# Mutating a minibinder against S-adenosylmethionine decarboxylase proenzyme

The target was a bacterial S-adenosylmethionine decarboxylase proenzyme.

Target sequence: MKNYGKELILDLHDCDPSTFTRKSIKEFFKELCELIDMEREKLVWRDYKGLPKEYAIAPPHLKGISAVQFIKTSNITVHTLEELKRIYINIFSCKTFKESDVWEFAKKWFKGTIVNFAVVNRT

Starting binder sequence: MVKATESDLDDMLRMLQNVAQQNGVDPEELEEAKEAMREYYRNHNDLSSFFDFFQEFVERFRRRQ

Here is the predicted structure of the unmutated complex.
């Protein structure tokens, strides 16, 4: 039985937190989807925009931006942690893509060190 | 053709160590995998091929019994 698709999981540490903005992440999704030939749809954010009180008291493990970029063939997520200088990235797609391209692109964009990587078949 | 860098090698070696620790891989087996990775890098630095070679070790370590 043929797999439906695959999911790439990337964890980067020691990133440049100046790249953890809505503007940078939106452009990351745009350039990533051009690189791996994915069609972008809706982009959804979960962060502290308009919530300065919640932002001020957020502990380091919760202080960041989550975003979902829907694509025609499933979705891409990021979750940043600005104080810990970490980003967690998932790419789920039924369309094939080259993981090594994502590895280099994410490393260059967020200026971090890749510390975890997994590819999981989705059945 | 994109070439792997020493930074890519360093990240891959660090990740192998983390995966090995998480899955109870013998220190000697980890060191053998690291040496194989270094030798591969010295002789074949095409990123796509290097990435595939690295992936074989990661999968082997994650299938621990």
């Amino acid at each position: 039985m043929k797999n439906y698709g695959k999911e790439l999981i990337l964890d980067l540490h020691d990133c440049d937190p100046s790249t953890f903005t809505r503007k940078s992440i939106k452009e990351f999704f745009k350039e990533l989807c051009e690189l791996i030939d994915m069609e972008r749809e809706k982009l959804v954010w979960r962060d502290y925009k308009g919530l300065p009180k919640e932002y001020a008291i957020a502990p380091p493990h919760l202080k960041g931006i989550s975003a979902v970029q829907f694509i025609k063939t499933s979705n891409i997520t990021v979750h940043t942690l600005e104080e810990l200088k970490r980003i967690y990235i998932n790419i789920f797609s039924c369309k094939t893509f080259k993981e090594s391209d994502v590895w280099e692109f994410a490393k260059k964009w967020f200026k971090g060190t890749i510390v975890n990587f997994a590819v999981v078949n989705r059945t | 053709m994109v070439k792997a860098t020493e930074s890519d090698l360093d990240d891959m070696l660090r990740m192998l160590q983390n995966v090995a620790q998480q899955n109870g891989v013998d220190p000697e087996e980890l060191e053998e995998a690291k040496e194989a990775m270094r030798e591969y890098y010295r002789n074949h630095n095409d990123l796509s091929s290097f990435f595939d070679f690295f992936q074989e070790f990661v999968e082997r370590f994650r299938r621990r019994q």

All structures and outcomes here were computed rather than measured, and real binding may differ.

## Step 1: D11E

The first mutation, D11E, lengthened an acidic side chain in binder helix 1 that lay against target W103 and formed a salt bridge with target K107. It made little difference to predicted binding and was not kept. E11 retained the bridge and touched target K107 and T113 instead of W103, apparently an even trade.

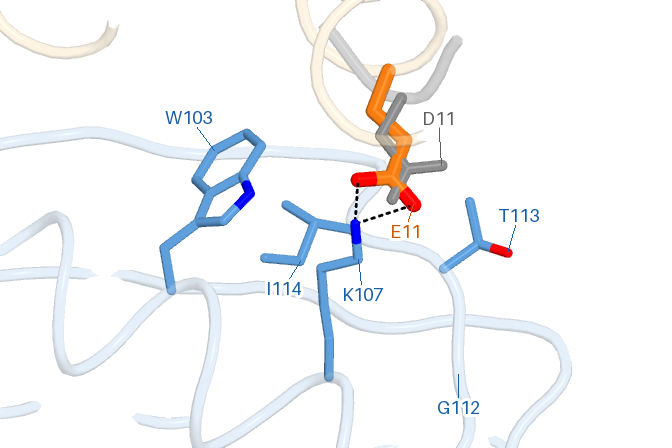
D11E is shown with target W103, K107, T113 and I114, with the old side chain gray, the new one orange and target residues blue. The close-ups each come from a single predicted structure, whose polar contacts are dashed; a bond that most other predictions lack is treated as absent in the text.

## Step 2: N43Q

N43, in binder helix 2, had no lasting contact with the target. The N43Q form was predicted to grip about as tightly as the starting design, which was retained. Glutamine made no lasting contact either, which probably explains the indifference.

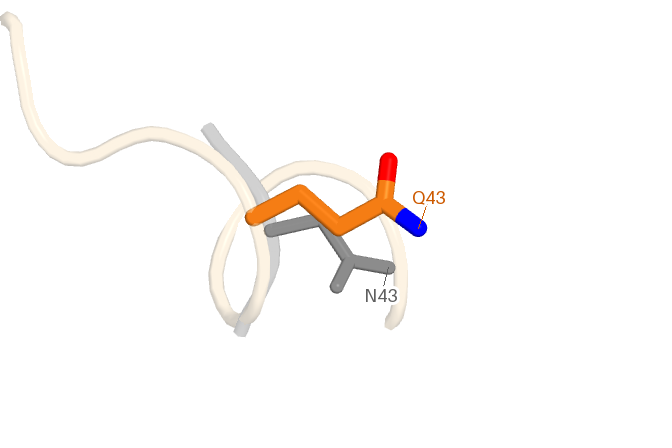
N43Q is shown with no target residue near enough to draw.

## Step 3: F51T

F51, in binder helix 3, rested against target E99, S100, W103 and F117. With F51T engineered in, the binder was expected to be a looser partner, and the mutation was dropped. The variant could not be placed reliably on the target. Threonine was probably too small and polar to cover this partly aromatic patch.

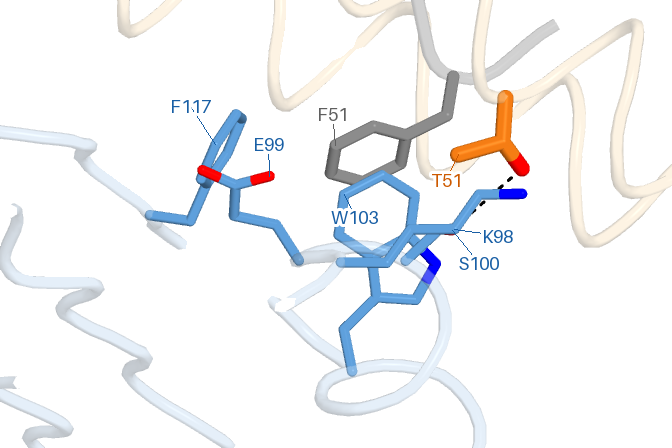
F51T is shown with target E99, S100, W103 and F117.

## Step 4: M12W

M12, in binder helix 1, leaned on target W103. For M12W, predicted binding was flat, so methionine stayed. W12 still touched W103. Binder F54 and V58 gained contact with target F117, but hydrogen bonds from binder S7 to target K107 and binder D8 to target W103 disappeared. Gains and losses may have cancelled.

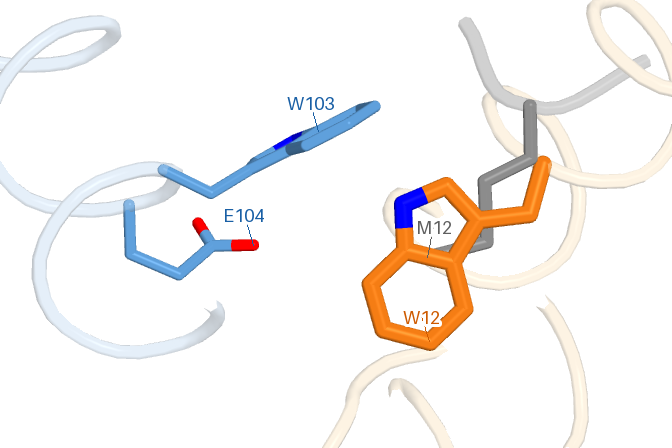
M12W is shown with target W103 and E104.

## Step 5: R62W

Consider R62W, in binder helix 3. The arginine hydrogen-bonded to target N116 and the backbone of F117, and touched A118 on the same strand. Modelled affinity was lowered, and R62 was retained. No dependable binding geometry emerged, plausibly because tryptophan cannot reproduce arginine's flexible reach and multiple hydrogen bond donors.

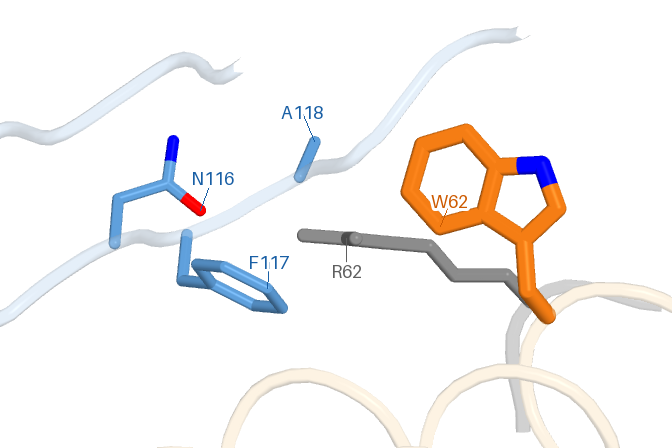
R62W is shown with target N116, F117 and A118.

## Step 6: D11F

D11F put an aromatic ring in place of the binder aspartate beside target W103 and K107. Predicted binding was reduced, and the mutation was discarded. The variant's placement was uncertain, but phenylalanine cannot form a salt bridge, suggesting that charge mattered more here than added nonpolar surface.

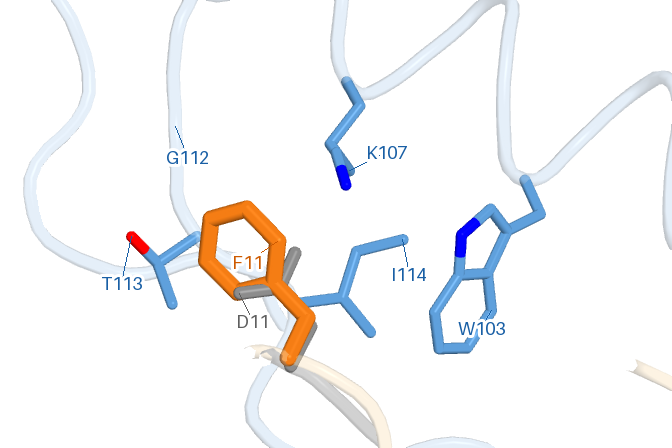
D11F is laid onto the earlier design's pose, with target W103, K107, T113 and I114.

## Step 7: D8R

Next came D8R, in binder helix 1. D8 hydrogen-bonded to target W103 and paired with target K107, although it also lay near the like-charged target E104. The mutation hurt predicted binding and was rejected. No clear arrangement was found. Placing a positive charge beside K107 probably cost more than any attraction to E104 could repay.

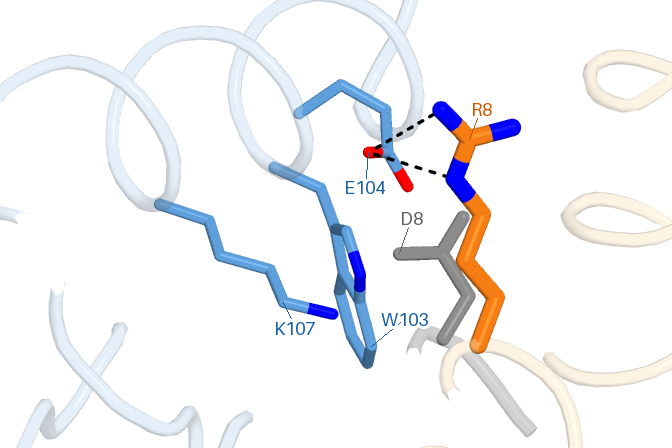
D8R is shown with target W103, E104 and K107.

## Step 8: M15R/S48Y

M15, in binder helix 1, contacted target W103, V115, N116 and F117, while S48, in helix 3, only grazed target K98 and S100. The M15R/S48Y form was predicted to grip less tightly and was set aside. Its contacts could not be assigned. Burying a charge at position 15 was a plausible cause, but neither mutation was tested alone.

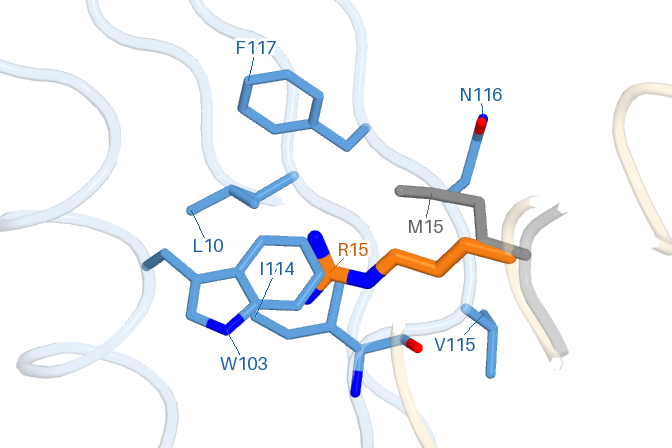
M15R is laid onto the earlier design's pose, with target W103, V115, N116 and F117.

## Step 9: L47R/E59L

In binder helix 3, L47 lay against target S100 and E104, whereas E59 had no persistent partner on the target. With L47R/E59L introduced, the binder was expected to hold more loosely, and neither mutation was kept. The complex was poorly defined. Loss of the leucine's packing may have been responsible, though E59L could also have contributed.

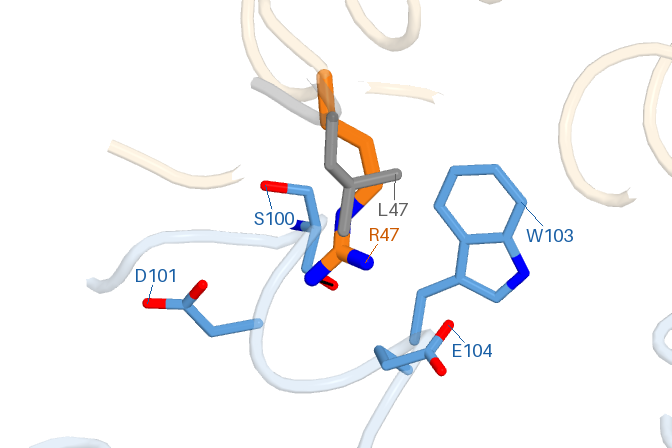
L47R is shown with target S100, D101, W103 and E104.

## Step 10: M15I

M15I replaced the binder methionine that touched target W103, V115, N116 and F117. Predicted binding was sharply up, and this became the best design so far. I15 contacted target W103, I114, V115 and N116, while binder F54 picked up target F117. The branched, less flexible isoleucine probably fitted more snugly between the target's helix and strand.

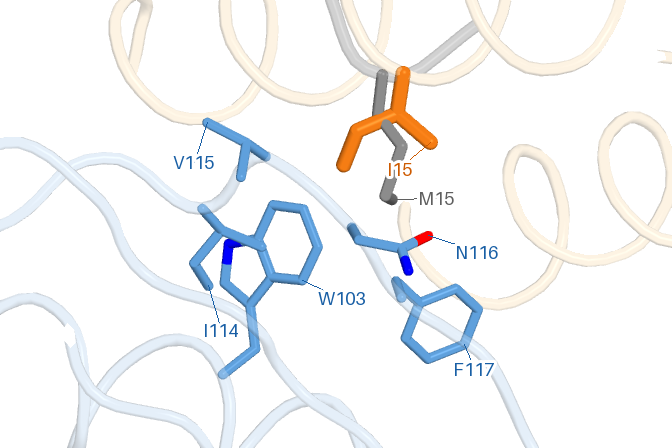
M15I is shown with target W103 and I114 through F117.

## Step 11: S7T

Consider S7T, which added a methyl group to a serine in binder helix 1 that hydrogen-bonded to target K107. Relative to the M15I design, computed affinity was lowered, so serine stayed. T7 kept that bond, but binder D11 lost one that it made in the M15I design to the backbone of target I114, perhaps through a small shift of the helix.

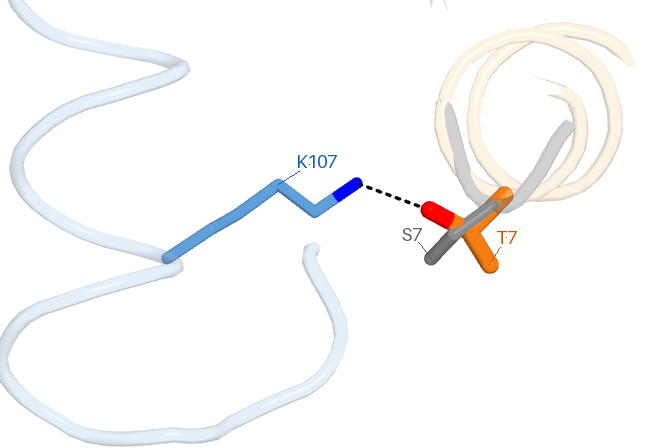
S7T is shown with target K107.

## Step 12: I15E

Binder I15 sat against target W103, I114, V115 and N116. After I15E, predicted binding was greatly reduced, and isoleucine was retained. The variant had no convincing position on the target. A carboxylate would likely pay heavily for shedding water in this largely nonpolar site.

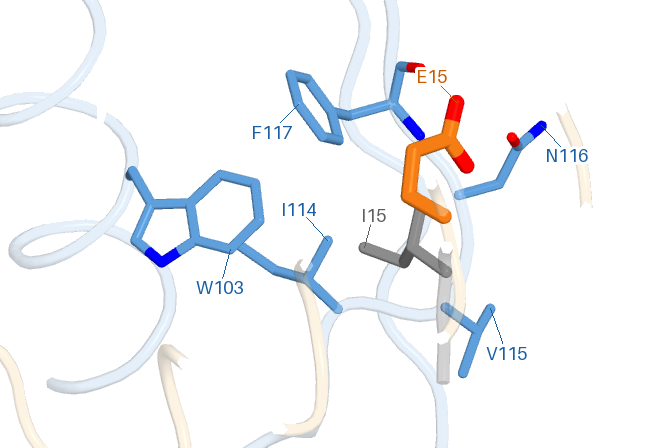
I15E is shown with target W103 and I114 through F117.

## Step 13: D11E

D11E returned on the M15I design, where binder D11 touched target W103, paired with K107 and hydrogen-bonded to the I114 backbone. It hurt predicted binding and was dropped. E11 kept those interactions and added packing against target K107, T113 and I114, but binder R62 lost its bond to target N116. The longer side chain may have nudged the binder out of alignment.

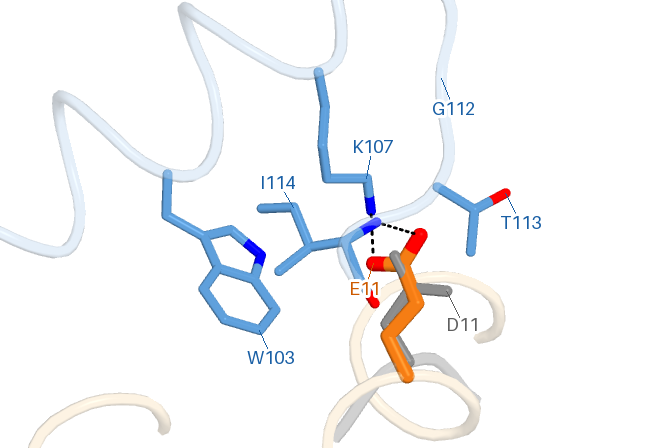
D11E is shown with target W103, K107, T113 and I114.

## Step 14: F51L

Binder F51 covered target E99, S100, W103 and F117. The F51L form was predicted to grip more tightly, making M15I/F51L the best design so far. L51 kept the same neighbours, and binder Q55 gained contact with target V119. Unlike threonine, leucine preserved a substantial hydrophobic surface, and it may have settled more easily than the ring.

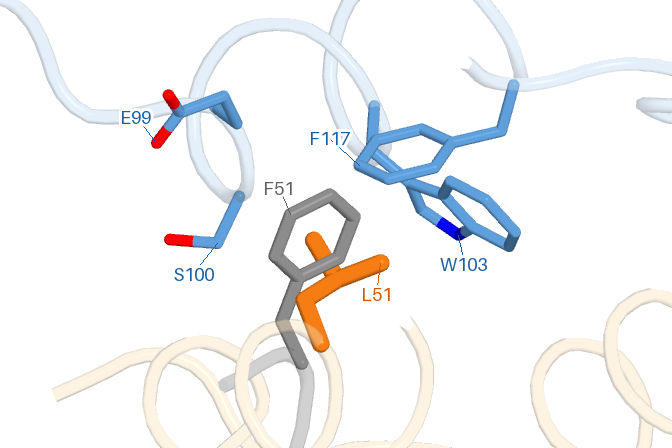
F51L is shown with target E99, S100, W103 and F117.

## Step 15: D11E

In the M15I/F51L binder, D11 still engaged target W103, K107 and the I114 backbone. With D11E added, the binder was expected to be a looser partner, so aspartate remained. E11 preserved these interactions and again packed more widely, reaching target T113. The contacts did not explain the decline.

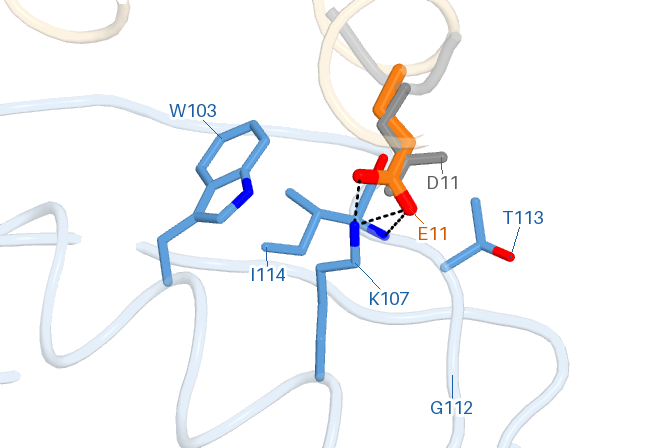
D11E is shown beside target W103, K107 and G112 through I114.

## Step 16: D11E/Q55R

D11E/Q55R altered both that aspartate and Q55, in binder helix 3, which rested on target F117 and V119. Predicted binding was flat, and the pair was not adopted. E11 kept its salt bridge and hydrogen bond, while R55 kept the glutamine's contacts and added a salt bridge to target E99. Since D11E alone had been unfavorable in this design, Q55R appeared to compensate, possibly through that bridge.

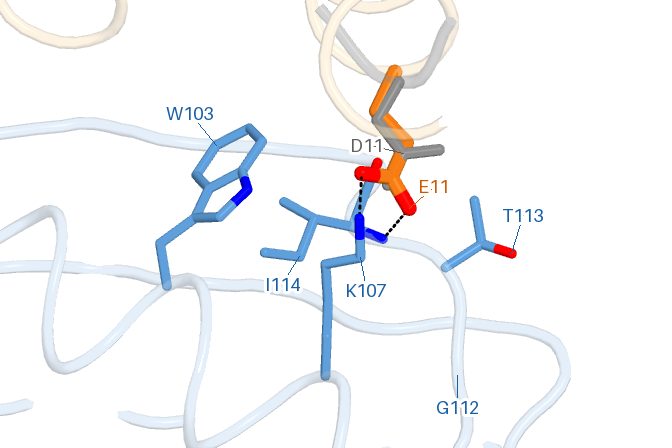
D11E is shown among target W103, K107, T113 and I114.

## Step 17: F50L/R60E

Consider F50L/R60E, at two positions in binder helix 3 without sustained target contact. Modelled affinity was raised, and both mutations joined the best design so far. Neither new residue engaged the target steadily, and binder F54 lost contact with target W103, so the interface offered no clear explanation. The binder's own packing or overall charge may have mattered, but neither mutation could be credited separately.

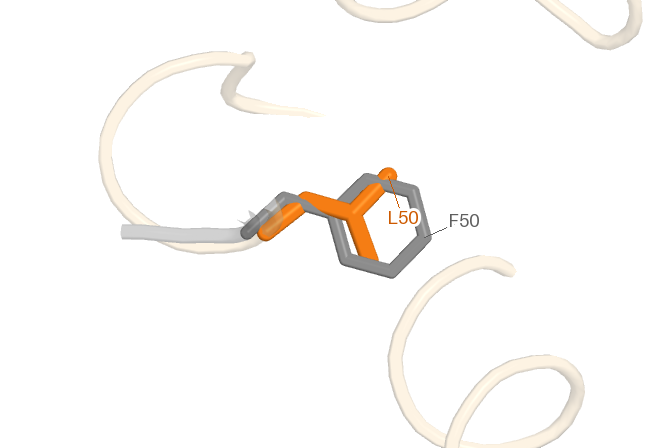
F50L is shown with no target residue close enough to include.

## Step 18: Q55I

Binder Q55 lay across target F117 and V119. After Q55I, predicted binding was reduced, and glutamine stayed. I55 touched only F117, and binder L47 lost contact with target E104. Both glutamine and arginine had reached V119, suggesting that length served this position better than hydrophobicity.

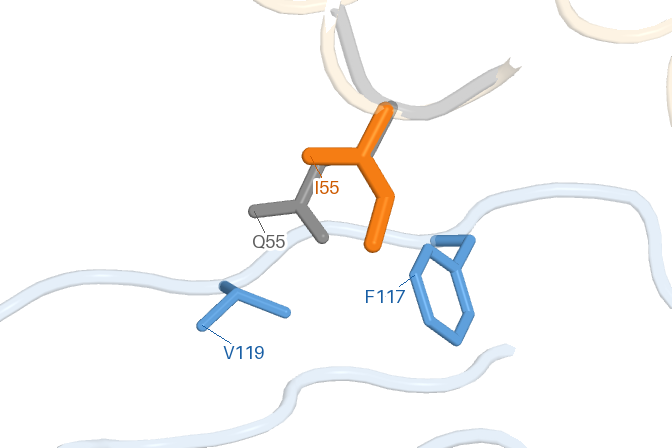
Q55I is shown with target F117 and V119.

## The final design: M15I/F50L/F51L/R60E

The best design overall carried M15I/F50L/F51L/R60E and was predicted to bind far better than the starting binder.

Final sequence: MVKATESDLDDMLRILQNVAQQNGVDPEELEEAKEAMREYYRNHNDLSSLLDFFQEFVEEFRRRQ

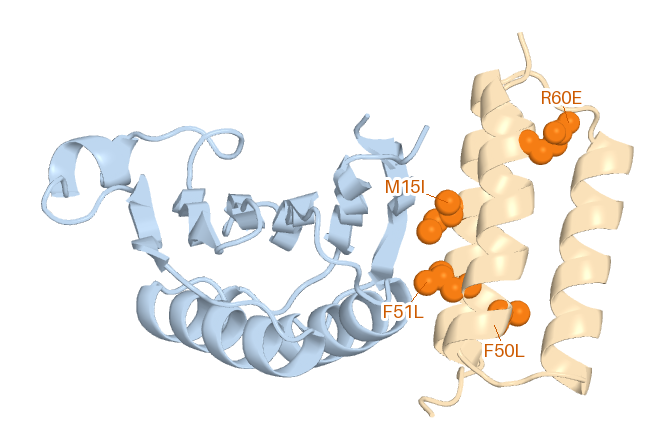
The final complex is shown with the target pale blue, the binder pale orange and side chains that differ from the start as orange spheres.

## What this target wants from a binder

The predictions favored medium-sized aliphatic side chains around target W103 and the neighbouring strand from I114 to F117, specifically isoleucine at binder position 15 and leucine at 51. Binder M12, L47 and F54 completed this hydrophobic patch.

Around it, they favored polar anchors: binder S7, D8 and D11 facing target K107, and binder R62 hydrogen-bonding to target N116 and the F117 backbone. Binder position 55 suited a long polar side chain that reached target V119. Away from the interface, binder L50 and E60 were favorable as a pair.

The predictions argued against a charge at binder position 15, a small polar residue at 51, charge reversal at 8, aromatic replacements at 11 or 62, and beta-branched residues at 7 or 55. Even the conservative D11E never improved predicted binding on its own, despite touching more of the target.